The starting design was an 85-residue helical minibinder, set against a polyhydroxyalkanoic acid system family protein from Gammaproteobacteria.

Target sequence: MSRIYIQRDHDLDAKTLQQRAENLASQLRSEFGGDYRWEGNTVHYHYSGGIDARLTLQKDDILVDVKLGVLMLMAKKPLERKIHKYLDKHLA

Starting design: SPPEDVEEVIAELKKLVKKGDEERLKVAIYNTMKFLKYKKEILEEVVRETGSKKAKKKLKRNRKMIKKFSKTAKKLIKELKAINN

In silico complex, binder last:
């Protein structure tokens, strides 16, 4: 099993941060299928083909924890780059 | 990751063939190829911009992995279709 873990500071309000996190989960759903749900301050995206992503919203940062199954091993670096680019653009 | 990751993916694809799960096999092949090609594009850009010898080696390795995976994927699809028929 392979893992992407990203911590990123932000100074967004809670509502904007929630919208940005949900939009990222929605982009994953659009690309791979699967679905997401909120679990308190965490949006949990799951795709049965081998992606389990948790985006935890905190006052001053966001934690992104992505676990990849064997069938998604080739996706690790592309997905990590995509997530970093998204956070660079939307959490400035 | 390196060639070991592609071999792990291939081993998992063979399990899908044994199960006769054509839809999951096709999706997994599509996803694996998509990300191998995306990695190739990134490496090509790095080589073009920097001339890095390390990036050239990674690009050559990535191209070999794409060729090997494509051949293996075609074989696995044929094998699964023969089982399902």
């Amino acid at each position: 099993m392979s893992r992407i873990y990203i911590q990123r500071d932000h100074d967004l309000d809670a509502k904007t941060l929630q919208q940005r996190a949900e939009n990222l989960a929605s982009q994953l759903r659009s690309e791979f299928g699967g679905d997401y749900r909120w679990e308190g301050n965490t949006v949990h995206y799951h795709y049965s083909g081998g992606i389990d992503a948790r985006l935890t919203l905190q006052k001053d940062d966001i934690l992104v924890d992505v676990k990849l199954g064997v069938l998604m091993l080739m996706a690790k670096k592309p997905l990590e780059r995509k997530i970093h680019k998204y956070l660079d653009k939307h959490l400035a | 990751s390196p060639p070991e990751d592609v071999e792990e993916v291939i081993a998992e694809l063979k399990k899908l063939v044994k199960k006769g799960d054509e839809e999951r096999l096709k999706v997994a092949i599509y996803n694996t190829m998509k990300f191998l090609k995306y990695k190739k594009e990134i490496l090509e850009e790095v080589v073009r911009e920097t001339g890095s010898k390390k990036a050239k080696k990674k690009l050559k390795r990535n191209r070999k992995m794409i060729k090997k995976f494509s051949k293996t994927a075609k074989k696995l699809i044929k094998e699964l279709k023969a089982i399902n028929n």

The binder's first helix lay along a hydrophobic stretch of the target, V70 to M74, where a loop runs into a helix. Its second helix shared that stretch and reached on to target P78 and R81, while binder K34 formed a salt bridge with target E31. All structures and outcomes here were computed by structure prediction, and nothing was measured in a lab. Every mutation refers to the binder.

## Trial 1: V9L and F35Y

Binder V9 grazed target V70, L71 and L73, while F35 sat against target F32, M72, M74, A75 and P78. With both enlarged, the variant ranked far lower than the start and could not be placed with confidence. Crowding at either site may explain this. The start remained the working design.

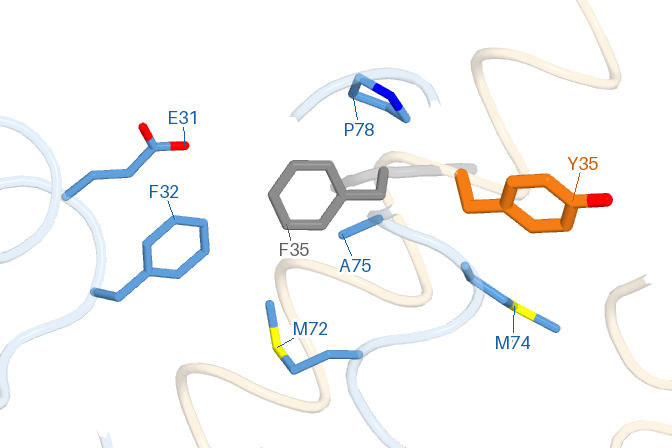
F35Y with target E31, F32, M72, M74, A75 and P78, showing the old side chain in gray, the new one in orange and target residues in blue. Here and below, any dashes link polar atoms that lie close in one sampled model; the text counts only contacts that most of the models share.

## Trial 2: F35G and Y38E

This trial removed the side chain of binder F35 and put glutamate in place of Y38, which rested on target P78. The modelled interface improved greatly, and both mutations entered the working design.

G35 only skimmed the target, but binder N31 now hydrogen-bonded to target Y47 and touched target M72. E38 kept the P78 contact and formed a salt bridge with target K82, despite lying near the like-charged target E31. Losing the ring may have let the helix settle closer, although this trial could not separate that effect from the new charge pair.

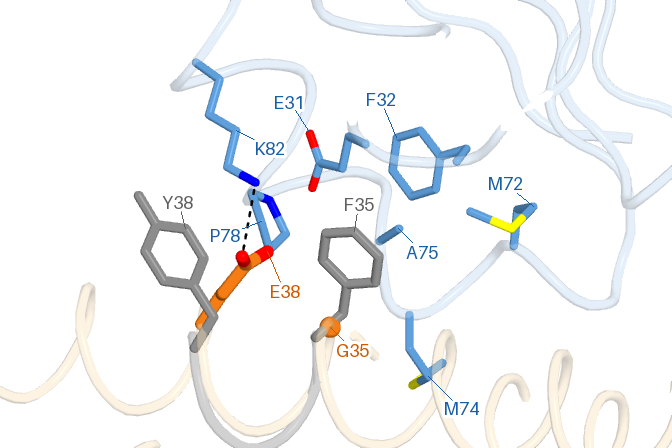
F35G and Y38E with target E31, F32, M72, M74, A75, P78 and K82.

## Trial 3: E12N

Binder E12, which lay against target V70 and L71, became the shorter, neutral asparagine. Predicted binding was far weaker than for the working design, and no reliable arrangement emerged. Glutamate can lay its methylene groups on a hydrophobic surface while keeping its charge in water, and asparagine may have lacked that combination.

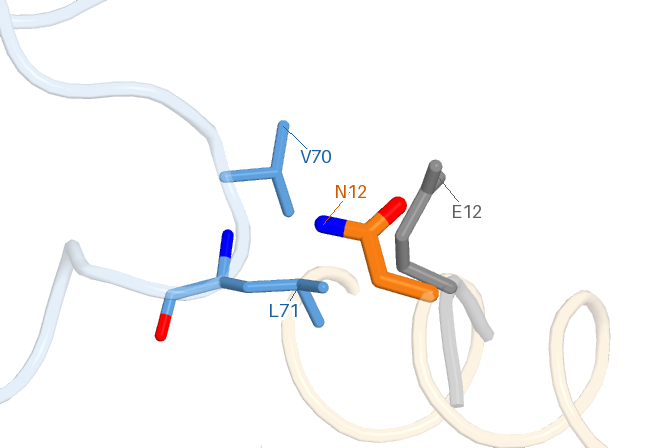
E12N, laid onto the earlier design's pose, with target V70 and L71.

## Trial 4: G35F and I42W

Phenylalanine returned in place of the lightly contacting G35, and tryptophan replaced I42, which touched target P78 and R81. The pair was predicted to be very harmful. W42 still met R81 and F35 regained its old contacts, but binder N31 lost its hold on target Y47 and M72. This suggests that bulk at position 35 competed with the N31 contacts, though W42 may have contributed.

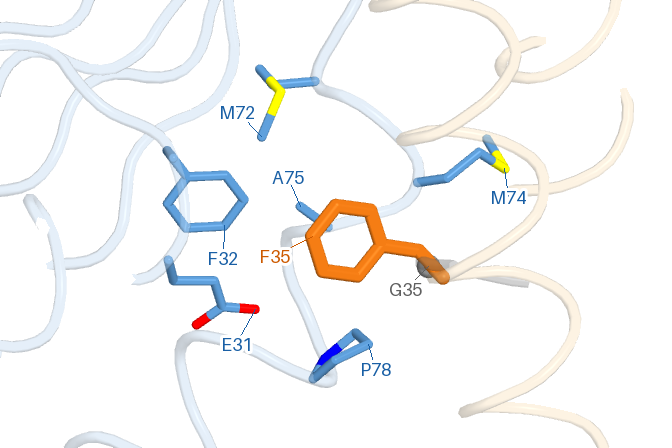
G35F with target E31, F32, M72, M74, A75 and P78.

## Trial 5: D5A and L16V

Two binder residues were shortened: D5, which leaned on target L73, and L16, which brushed target L71. The variant ranked far lower. A5 still reached L73, but V16 had no lasting contact, and binder K34 lost its packing against target E31. These small shifts did not clearly explain so large a drop.

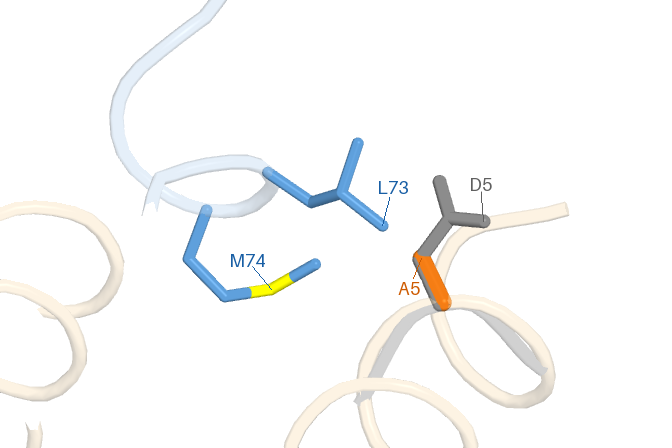
D5A beside target L73 and M74.

## Trial 6: K39E

Binder K39, in glancing contact with target K77 and P78, had its charge reversed. Predicted binding was stronger, and K39E joined the working design. E39 lay against K77 and formed a salt bridge with target R81. The likely reason is electrostatic, since an acid suits the space beside two basic residues better than another lysine does.

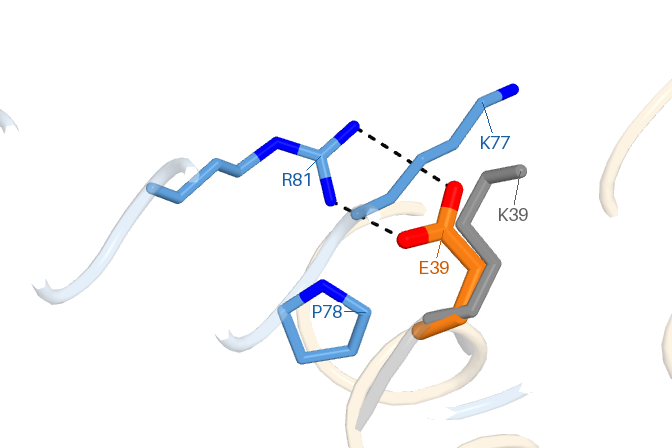
K39E with target K77, P78 and R81.

## Trial 7: D5W and E39I

Tryptophan replaced binder D5, then touching target L73 and M74, and isoleucine replaced E39, the partner of target K77 and R81. The modelled interface deteriorated sharply, leaving the binder's position uncertain. Isoleucine cannot form a salt bridge, which is a plausible cause, but the bulk of W5 could also have mattered.

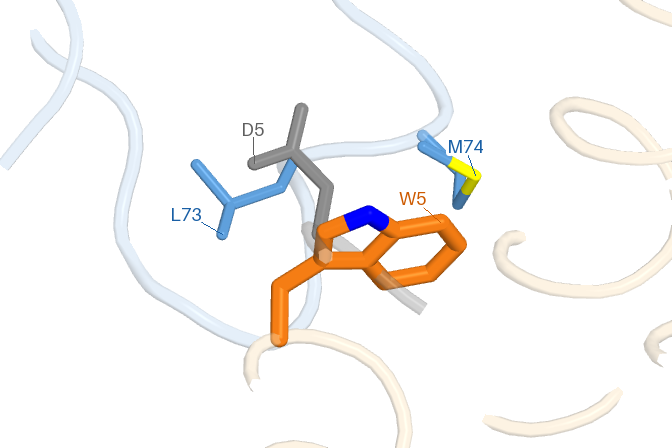
D5W beside target L73 and M74.

## Trial 8: E12F

Binder E12, on target V70 and L71, was changed to phenylalanine. This mutation was predicted to be strongly harmful. F12 touched the same two residues, but neighboring binder L13 lost contact with target L71. The ring may have disturbed the local fit, so a hydrophobic surface does not always call for a more hydrophobic partner.

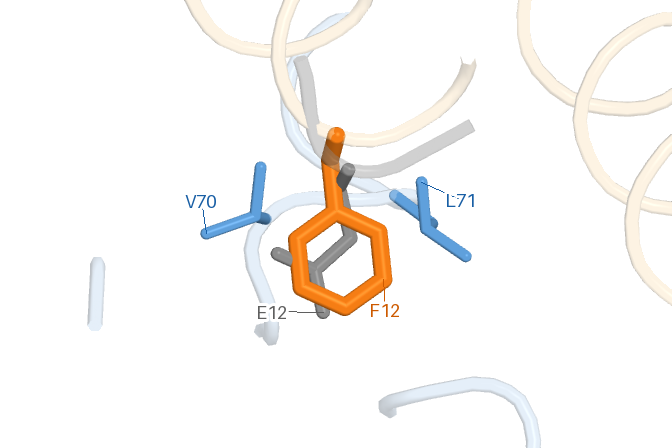
E12F beside target V70 and L71.

## Trial 9: T32Y and I42T

Binder T32, against target M74, grew to tyrosine, while I42, against target R81, shrank to threonine. The result ranked far below the working design, with no dependable placement. A ring may have crowded M74, or the smaller residue may have covered R81 too poorly.

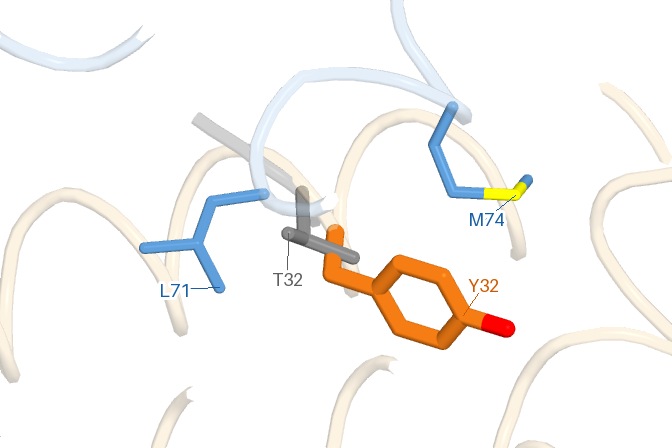
T32Y with target L71 and M74.

## Trial 10: L13W and E39R

Binder L13, which contacted target L71, became tryptophan, and E39, paired with target R81, became arginine. Predicted binding was much weaker, and the model could not settle on a complex. R39 would probably be repelled by target K77 and R81, while W13 may have been too large for its site.

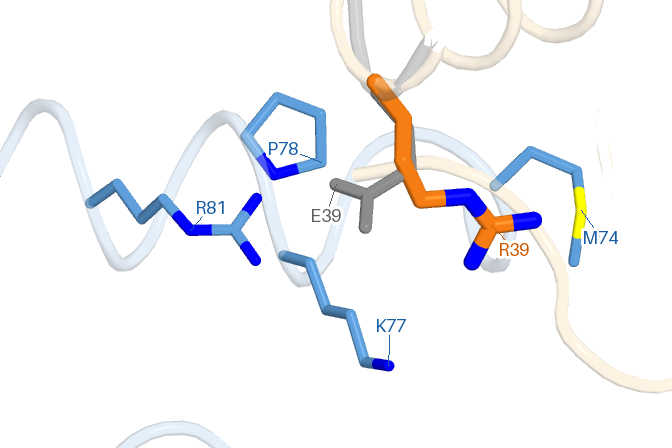
E39R, laid onto the earlier design's pose, with target M74, K77, P78 and R81.

## Trial 11: L13F and E39Q

The same binder positions, facing target L71 and R81, received phenylalanine and glutamine. This variant also ranked far lower and lacked a trustworthy pose. Glutamine has roughly the shape of glutamate without its charge, so the result fits a need for an acid at position 39. The ring at position 13 remained an alternative explanation.

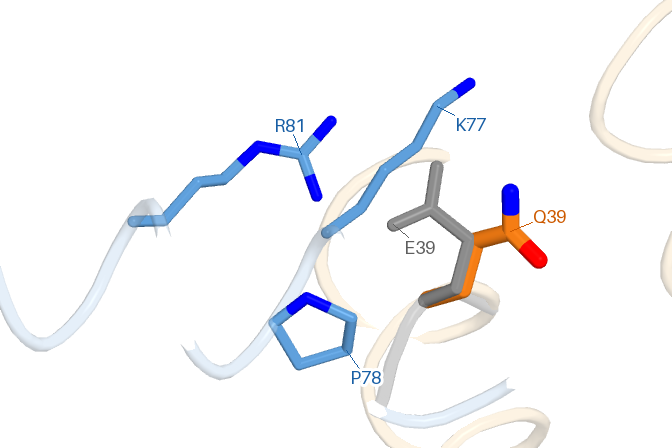
E39Q, laid onto the earlier design's pose, with target K77, P78 and R81.

## Trial 12: G35M

Binder G35, only just reaching target M74, A75 and P78, was mutated to methionine. The modelled interface deteriorated greatly. M35 made fuller contact with those residues, but binder E38 lost its contact with P78. As a lone mutation, this was the clearest sign that position 35 favored a tiny residue, probably because even a flexible side chain wedged the surfaces apart.

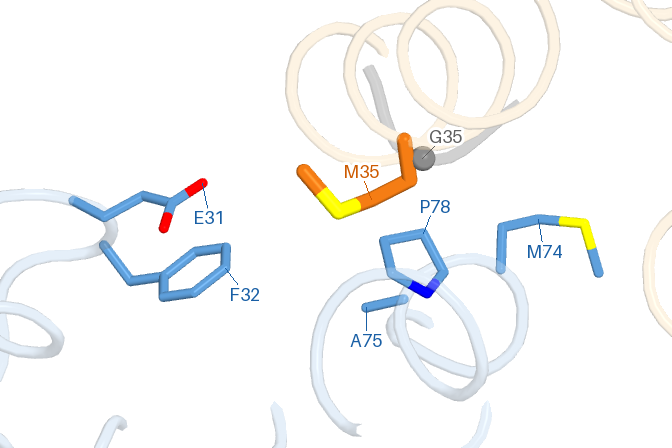
G35M with target E31, F32, M74, A75 and P78.

## Trial 13: V6L and I42Y

Leucine replaced binder V6, which touched target M74, and tyrosine replaced I42, which touched target R81. Together they were predicted to be helpful, and both were carried into the working design. Each kept its predecessor's partner. Leucine may have filled the space beside M74 better, and a tyrosine ring can lie flat against arginine, but neither mutation was tested alone.

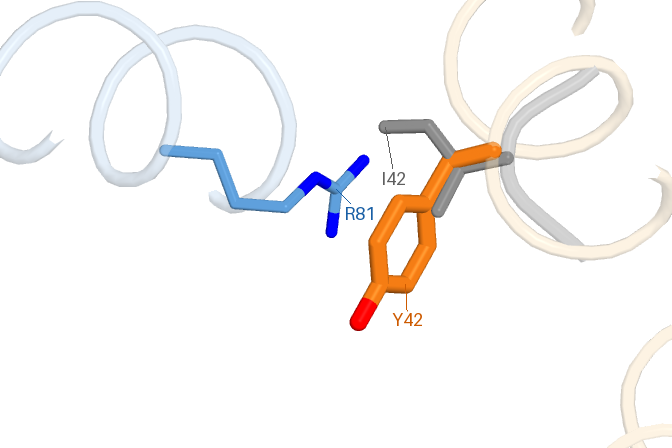
I42Y beside target R81.

## Trial 14: E23K

Binder E23, which had no persistent contact with the target, was switched to lysine. The reversal was predicted to be harmless but brought no gain, so the working design kept E23. K23 also stayed clear of the target, which probably explains why its charge mattered little.

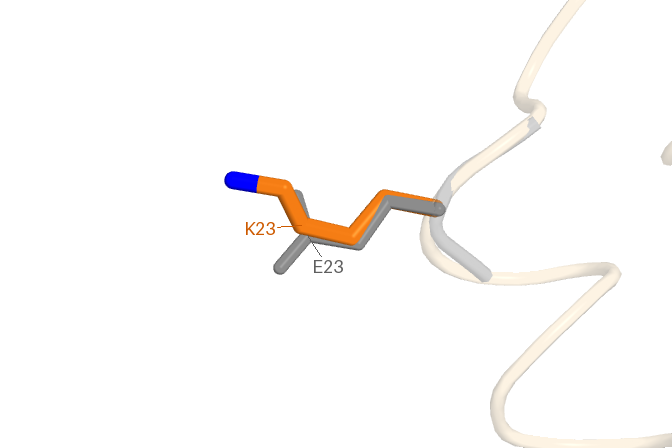
E23K, with no target residue close enough to be drawn.

## Trial 15: E8I and T32I

Isoleucine replaced both binder E8, on target L73, and T32, on target M74. The ranking was essentially unchanged, and neither mutation was kept. I32 held the M74 contact and I8 only grazed target V70 and L73, while binder L6 and A28 lost contact with target M74 and L71, respectively. Any benefit from the added hydrophobicity may have been offset by those losses.

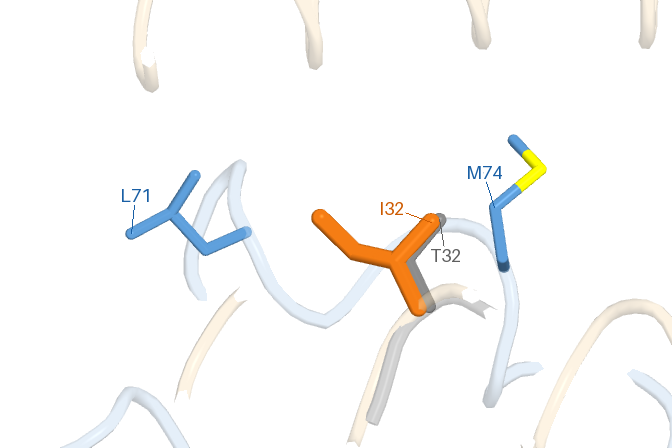
T32I with target L71 and M74.

## Trial 16: T32W and M65A

Binder T32 and the third helix's M65 both touched target M74, and they became tryptophan and alanine, respectively. Predicted binding was far weaker. W32 spread across target L71, L73 and M74, but A65 fell out of contact, and binder L6 and E8 lost target M74 and L73. The ring may have displaced its neighbors, though removing the methionine could also account for the loss.

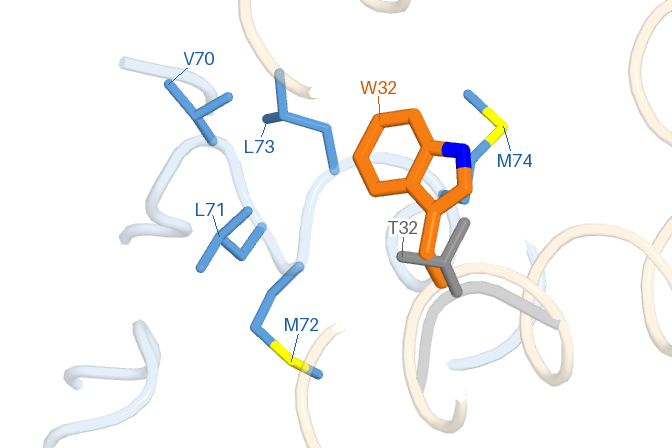
T32W with target V70, L71, M72, L73 and M74.

## The final design

The best design of the series came from trial 13 and carried V6L, F35G, Y38E, K39E and I42Y. It ranked far higher than the start, and its interface was predicted with confidence.

Final design: SPPEDLEEVIAELKKLVKKGDEERLKVAIYNTMKGLKEEKEYLEEVVRETGSKKAKKKLKRNRKMIKKFSKTAKKLIKELKAINN

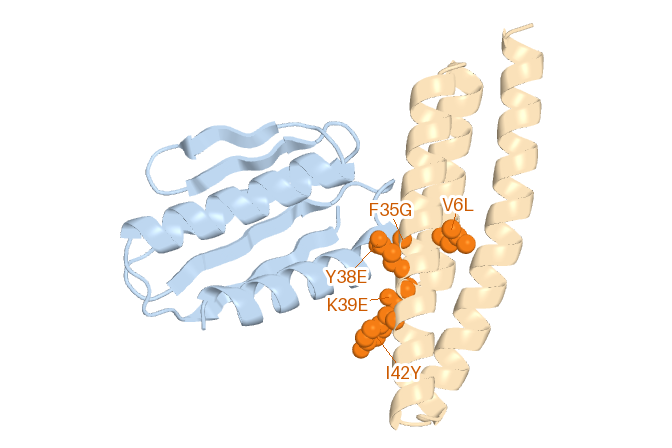
The whole final complex, with the target in pale blue, the binder in pale orange and side chains that differ from the start as orange spheres.

## What this target wants from a binder

The predictions favored moderately sized side chains around the target's hydrophobic stretch. Binder L6, T32, L36 and M65 surrounded target M74, while binder L13 and A28 met target L71. At binder position 12, glutamate was preferred to asparagine or phenylalanine. Glycine was favored at position 35, probably leaving room for binder N31 to reach target Y47 and M72.

Beyond that patch, the predictions favored complementary charges, pairing binder K34, E38 and E39 with target E31, K82 and R81, respectively. Binder Y42 against R81 was favored in combination with L6.

The clearest things to avoid were bulk at binder position 35 and the tested replacements of E12. Variants that lost the acid at 39 or put aromatic rings at 13 or 32 also ranked far lower, although each carried a second mutation.